Nanobody mutations at the surface of an EthD domain-containing protein

The nanobody covers a charged stretch of helix and the loop that follows it on its target, a bacterial EthD domain-containing protein. All structures and binding effects here are computed, and none is measured.

Target sequence: MARFQIVVFTKAVDGRREELASWYDNQHIPDHLRVPGFVSGARHTVHKLDGPPQSPEWDFMAVYELEAEDPMTVIEEARRRLGTDDMPLSPALDMSLTLSVVATPVFSA

Starting nanobody: DVQLQESGGGLVQAGGSLRLSCAASGSISSILVLGWWRQAPGKEREFVARILSYGMTYLADSVKGRFTISIDSAENTLALQMNRLKPEDTAVYYCFAQNDDKYWGQGTQVTVSS

In silico complex, binder last:
């Protein structure tokens, strides 16, 4: 079993931040947890601490903890569901500012 | 309501290529989910490809590496580039769009001869 995280930074369409938060909490995170290999998910509010002035400002960070023998199988299944009735998108999401990364833990203190 | 109209179908020899297009009423860039499905005679309609707003794509395993889905914002069209076509790709191809509601085109026939 490998352990890894998927981290997603998102921004709401102007004026729809609460709608996006509700979709995350009541729909999107639960949908991901139904994918085999997703162990937990959490949504954070975020604000840029430092960075170039033109770097994105996101509203939320979702962190998913994953456990699987083949991480790519878990990721591919989540991608298969995304945008279907099993994992619907919200019109409150500005996908043009979405950033997704896969993180593999290699050190902790 | 979104109205969708497919074009570009036809008869092609195995190993050949076709490019399907789908024109949408209103701005295609405002649609959350766009895609292509197909239906062969006597079979259920099956998923081919999906593109989410701003570019993320997913293709069915049976067409990965052969088909590409894209949006042409200047032409306001969804496209499906189909390469290395096989007789098994023979079907009516449907354009699909979804925000809250789902919308389907009328379909275009693709026939791949051996």
């Amino acid at each position: 079993m490998a352990r890894f995280q998927i981290v997603v930074f998102t921004k709401a369409v102007d004026g729809r931040r609460e709608e996006l938060a509700s979709w995350y909490d009541n729909q999107h995170i639960p949908d991901h947890l139904r994918v085999p290999g997703f162990v937990s998910g959490a949504r954070h509010t975020v604000h840029k601490l430092d960075g170039p002035p033109q770097s994105p400002e996101w509203d939320f960070m979702a962190v998913y903890e994953l456990e699987a023998e083949d991480p790519m199988t878990v990721i591919e299944e989540a991608r298969r569901r995304l945008g279907t009735d099993d994992m619907p998108l919200s019109p409150a999401l500005d996908m043009s500012l979405t950033l997704s990364v896969v993180a593999t833990p290699v050190f902790s203190a | 309501d979104v109205q969708l109209q497919e074009s570009g179908g036809g008869l092609v020899q195995a190993g050949g290529s076709l490019r399907l297009s789908c024109a949408a009423s209103g701005s295609i860039s405002s649609i959350l989910v766009l895609g292509w499905w197909r239906q062969a005679p006597g079979k259920e309609r099956e998923f081919v490809a999906r593109i989410l707003s701003y570019g993320m794509t997913y293709l069915a395993d049976s067409v990965k590496g052969r088909f590409t889905i894209s949006i042409d914002s200047a032409e306001n069209t969804l496209a499906l580039q189909m390469n290395r076509l096989k007789p098994e790709d023979t079907a009516v191809y449907y354009c699909f769009a979804q925000n809250d509601d789902k919308y389907w085109g009328q379909g275009t026939q693709v026939t791949v001869s051996s």

Residues are numbered sequentially along each chain, not by an antibody scheme. Mutations are always in the binder, and each variant is made from and compared with the baseline, the best design so far.

1. If you make Y58L in this binder, predicted binding drops sharply. Tyr58, in CDR2, lies against the target's helix at Glu76, Arg79 and Arg80, whereas the leucine variant has no reliable docked position. Aromatic rings pair well with arginine side chains, and leucine probably offers too little flat surface.

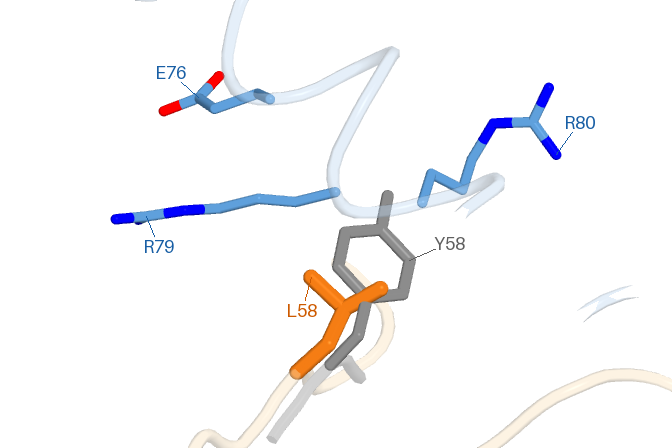
Y58L beside Glu76, Arg79 and Arg80, with the old side chain gray, the new one orange and target residues blue. Each close-up shows one of several predicted models, with close polar atoms joined by dashes; the text goes by what most predictions agree on, which may be fewer bonds.

2. The predicted affinity conferred by S53G exceeds that of the baseline. Serine and glycine at this CDR2 position both only graze the target's Met95. Nearby, binder Tyr54 gains contact with the target's Thr98, while binder Leu52 loses Met95. Glycine may let the loop settle differently. S53G joins the baseline.

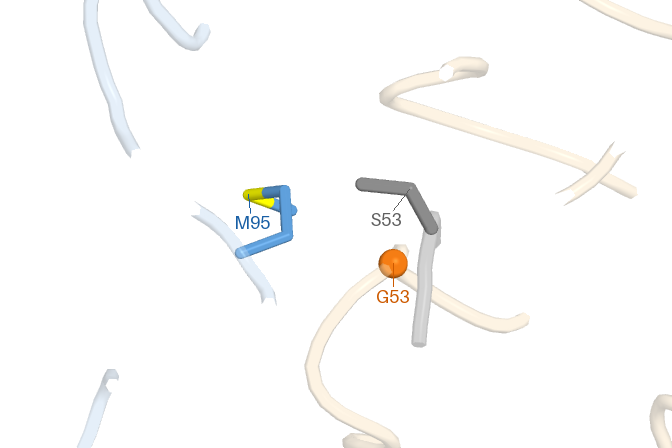
S53G beside the target's Met95.

3. If R50Y is engineered into this binder, the target is expected to find it a much looser partner. Arg50, in CDR2, hydrogen-bonds to the target's backbone at Arg80 and Leu82, near the end of the helix. With tyrosine, no convincing complex emerges. A single hydroxyl probably cannot replace arginine's several donors to backbone carbonyls.

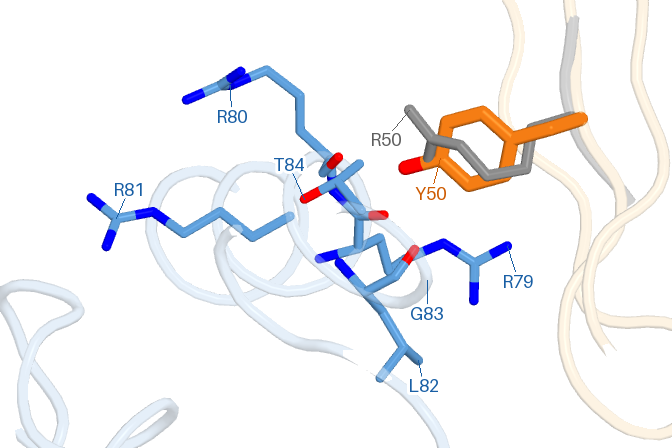
R50Y overlaid on the baseline pose, with target residues Arg79 to Thr84.

4. With V33M, Y54N and Y58W made together, modelled binding improves. Met33 in CDR1 keeps valine's contact with the target's Gly83, and Trp58 covers the same helix residues as tyrosine. Asn54 in CDR2 still touches the target's Met95 and Thr98, and adds a backbone-to-backbone hydrogen bond with the first and a bond to the backbone of the second.

Elsewhere, binder Leu52 regains Met95, and Asp100 in CDR3 forms a salt bridge with the target's Arg16 and rests on Pro91. The binder's Leu32, Thr57 and Lys64 lose their links to Met95, Arg79 and Glu76, respectively. This variant cannot apportion the credit, and all three mutations enter the baseline.

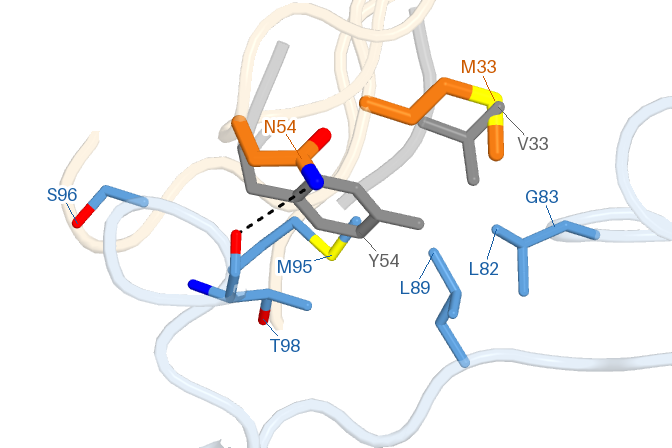
Y54N and V33M with the target's Leu82, Gly83, Leu89, Met95, Ser96 and Thr98.

5. Under M33V, M56F and W58F, predicted affinity goes down. Val33 still meets the target's Gly83. In CDR2, however, Phe56 makes no lasting contact where methionine lay on Arg79 and Leu82, and Phe58 reaches only Arg80. Binder Asn54 loses both hydrogen bonds and Arg50 loses its bond to Arg79, although Lys102 gains a salt bridge with the target's Asp85. Thinner coverage of the helix is a plausible cause, but no single mutation can be blamed. The baseline stands.

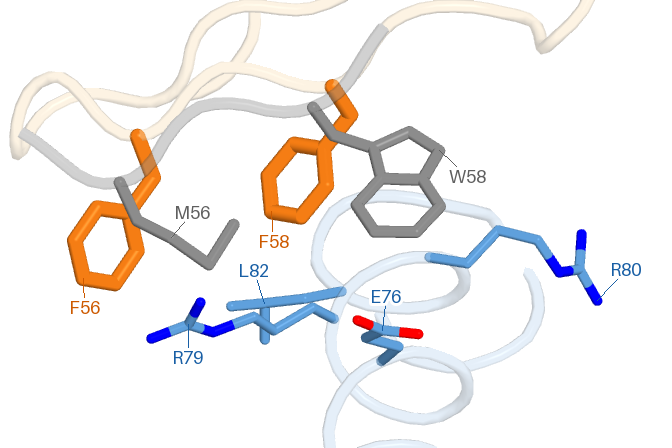
W58F and M56F with the target's Glu76, Arg79, Arg80 and Leu82.

6. Modelling N54H suggests essentially unchanged binding. Histidine stays against the target's Met95 and Thr98 but lacks both of asparagine's hydrogen bonds, so those bonds appear dispensable, at least with this replacement. The baseline keeps Asn54.

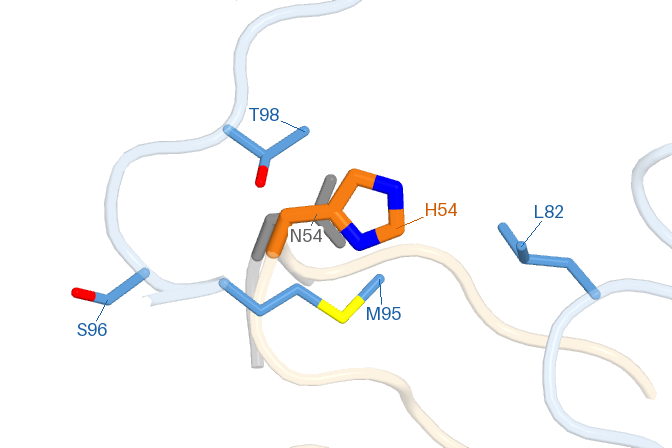
N54H with the target's Leu82, Met95, Ser96 and Thr98.

7. If you make N54Y, restoring the starting residue, computed binding goes down. Like histidine, tyrosine touches the target's Met95 and Thr98 without the hydrogen bonds. Here, though, binder Leu52 also loses Leu89 and Met56 loses Leu82, while Leu32 gains Met95. The larger ring may disturb its neighbours' packing. Asn54 stays, and this reversal suggests it contributed to the gain in variant 4.

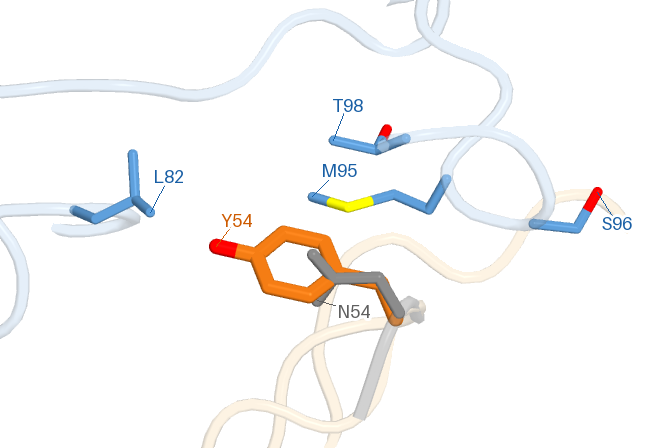
N54Y with the target's Leu82, Met95, Ser96 and Thr98.

8. The predicted affinity conferred by L32K trails the baseline by a wide margin. Leu32, in CDR1, sits against the target loop at Leu89 and Ser90, and the lysine variant finds no dependable pose. A charge is probably costly to bury on this largely nonpolar patch.

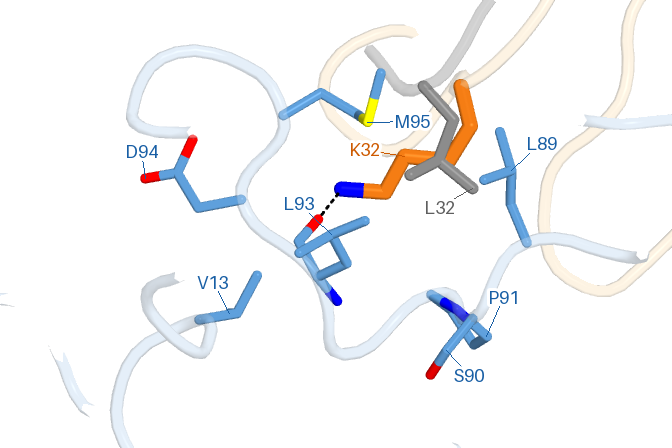
L32K with nearby target residues, including Leu89, Ser90, Pro91, Leu93 and Met95.

9. If R50H, L52N and W58F are engineered in together, the target is predicted to find the binder a far looser partner. In the baseline, Arg50 bonds to the target's backbone at Arg79, Arg80 and Leu82, Leu52 nestles against Leu82, Leu89 and Met95, and Trp58 covers the helix. The variant cannot be placed with confidence. A shorter donor, a polar group on a greasy patch and a smaller ring could each contribute.

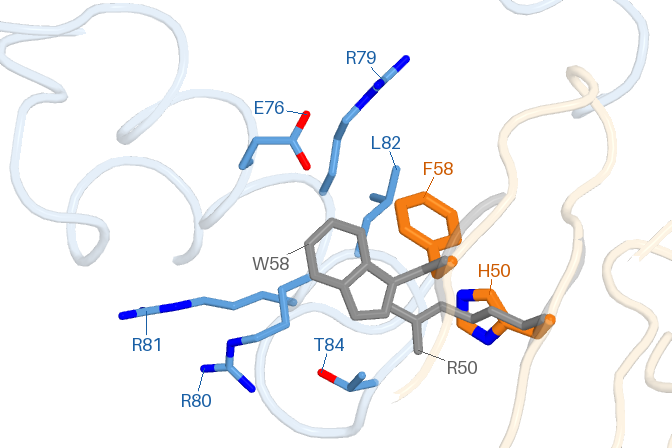
W58F and R50H overlaid on the baseline pose, with target residues including Glu76, Arg79, Arg80 and Leu82.

10. If R50E were made, predicted binding would be severely compromised. Arginine's three backbone partners on the target give way to no credible pose at all. Glutamate cannot donate to carbonyls, and its negative charge should be unwelcome at a helix's C-terminal end. As with tyrosine, losing arginine's donors is the likely problem.

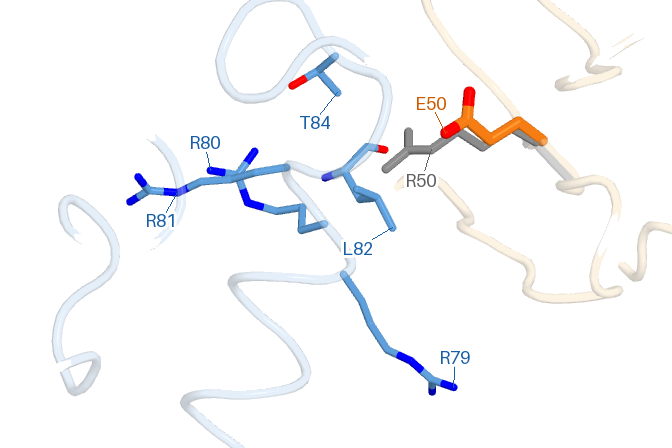
R50E overlaid on the baseline pose, with the target's Arg79 to Leu82 and Thr84.

11. Under L32P, computed affinity falls steeply. Leucine's packing on the target's Leu89 and Ser90 is replaced by a glancing contact with Met95. Binder Arg50 loses its bond to Leu82 and Asp100 its salt bridge to Arg16, though Lys102 pairs with the target's Asp85. Proline is nonpolar but short and rigid, so this site seems to need leucine's reach as well as its greasiness.

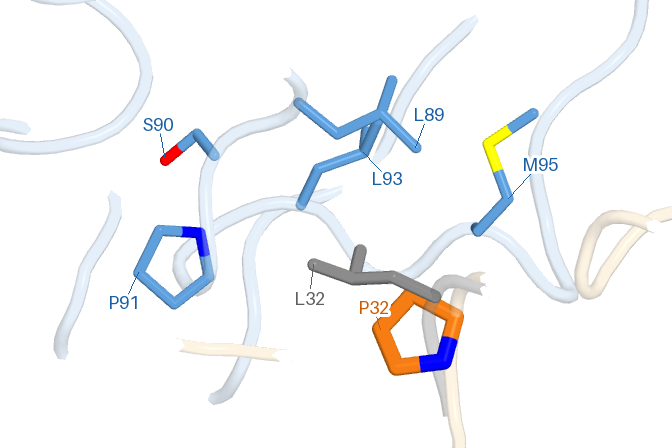
L32P with the target's Leu89, Ser90, Pro91, Leu93 and Met95.

12. Modelling I31M suggests better binding to the target. Ile31, in CDR1, only brushes the target's Met95, and methionine has no persistent contact, so the contacts do not explain the gain. I31M is carried into the baseline.

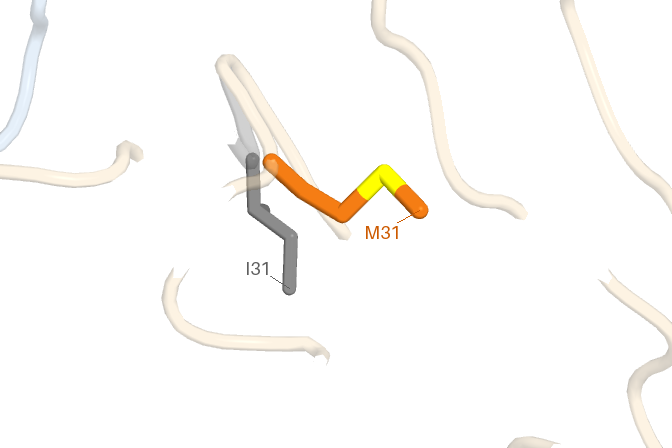
I31M, with no target residue close enough to be drawn.

13. If you make N54L, W58Q and D100W together, predicted binding goes down greatly, and no trustworthy complex forms. The mutations remove the amide beside the target's Thr98, the ring over its helix and the charge paired with its Arg16. Since histidine is tolerated at 54, lost hydrogen bonds there are unlikely to be the whole story, but the three effects cannot be separated.

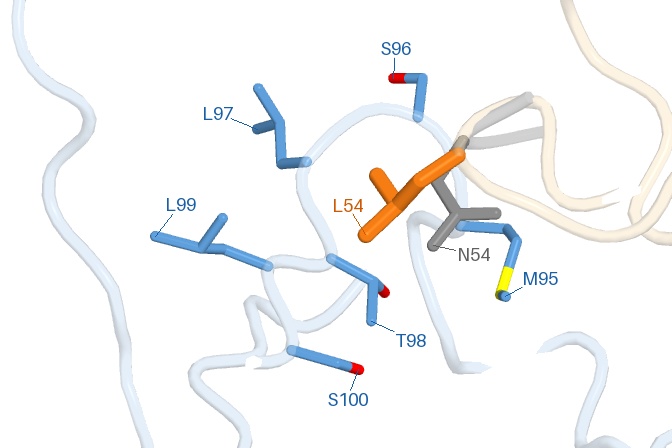
N54L overlaid on the baseline pose, with target residues Met95 to Ser100.

14. The affinity expected from L52E, G53Y and N54S is far below that of the baseline. These CDR2 positions normally line the target's Leu82, Leu89, Met95 and Thr98, but the variant has no well-defined pose. Glutamate brings charge to a hydrophobic patch, tyrosine adds bulk where glycine had none, and serine shortens position 54. Any of these might be responsible.

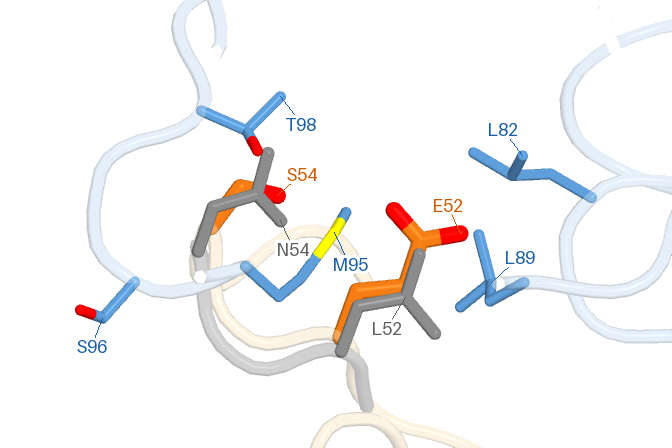
N54S and L52E overlaid on the baseline pose, with the target's Leu82, Leu89, Met95, Ser96 and Thr98.

15. With W58R engineered in, the target should, by prediction, find this binder a much looser partner. Tryptophan spans the target's Glu76, Arg79 and Arg80, while arginine touches only Arg80, and binder Arg50 loses its bond to that residue's backbone. Like leucine, arginine lacks a broad ring, and it may also be repelled by the target's arginines.

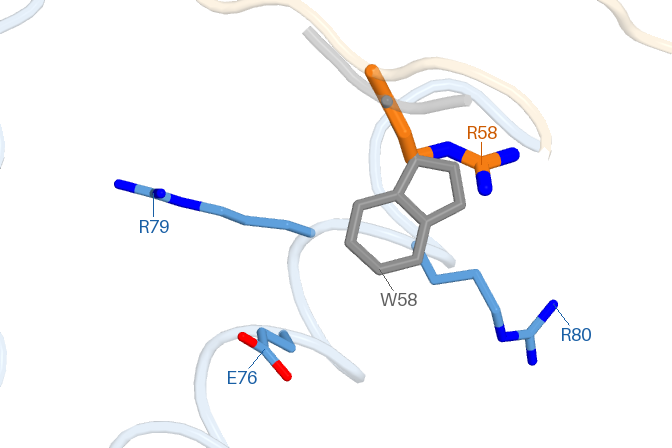
W58R with the target's Glu76, Arg79 and Arg80.

16. If M56L were made, modelled binding would be badly compromised. Leucine keeps the target's Arg79 but misses Leu82. Binder Leu32 also loses Pro91, and Asn54 its bond to the Thr98 backbone. Methionine's flexible, unbranched chain may fit where neither leucine nor the phenylalanine of variant 5 does. Met56 stays.

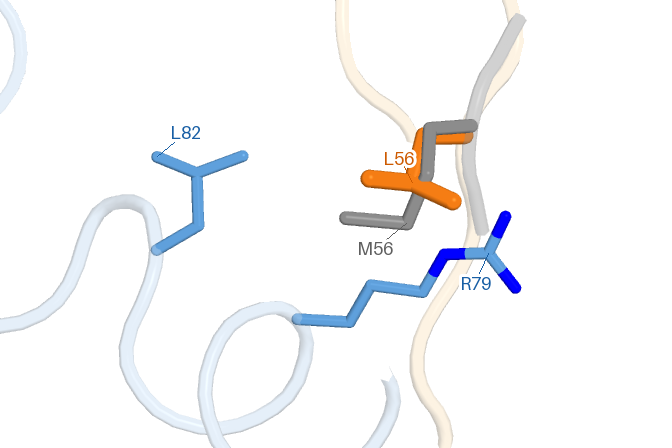
M56L with the target's Arg79 and Leu82.

The best design is variant 12, which carries I31M, V33M, S53G, Y54N and Y58W. It has a confidently modelled interface and is predicted to bind far better than the start.

Final nanobody: DVQLQESGGGLVQAGGSLRLSCAASGSISSMLMLGWWRQAPGKEREFVARILGNGMTWLADSVKGRFTISIDSAENTLALQMNRLKPEDTAVYYCFAQNDDKYWGQGTQVTVSS

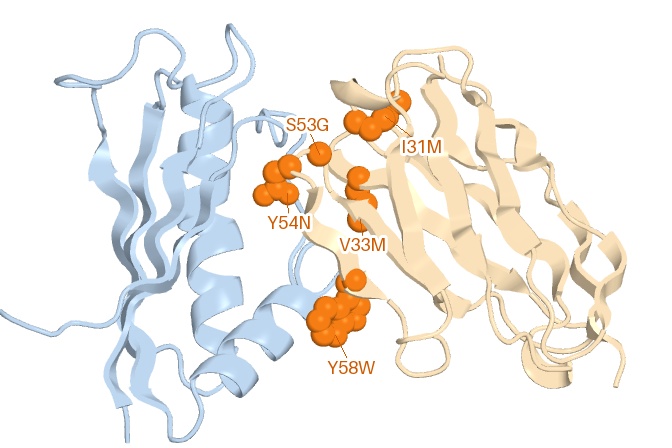
The final complex, with the target pale blue, the binder pale orange and side chains that differ from the start as orange spheres.

Against the target's helix, the predictions favor arginine at binder position 50 to bond to the backbone, methionine at 56 to span Arg79 and Leu82, and a large aromatic such as tryptophan at 58. Against the target's loop, they favor leucine at 32, glycine at 53, and asparagine or histidine rather than tyrosine at 54. Methionine is favored at 31, for reasons that remain unclear. The binder's Met33 on Gly83, Leu52 on the hydrophobic patch and Asp100 paired with Arg16 look worth keeping, though they are only ever changed alongside other positions. The predictions argue against replacing Arg50, putting lysine or proline at 32, branching the side chain at 56, and giving up the ring at 58.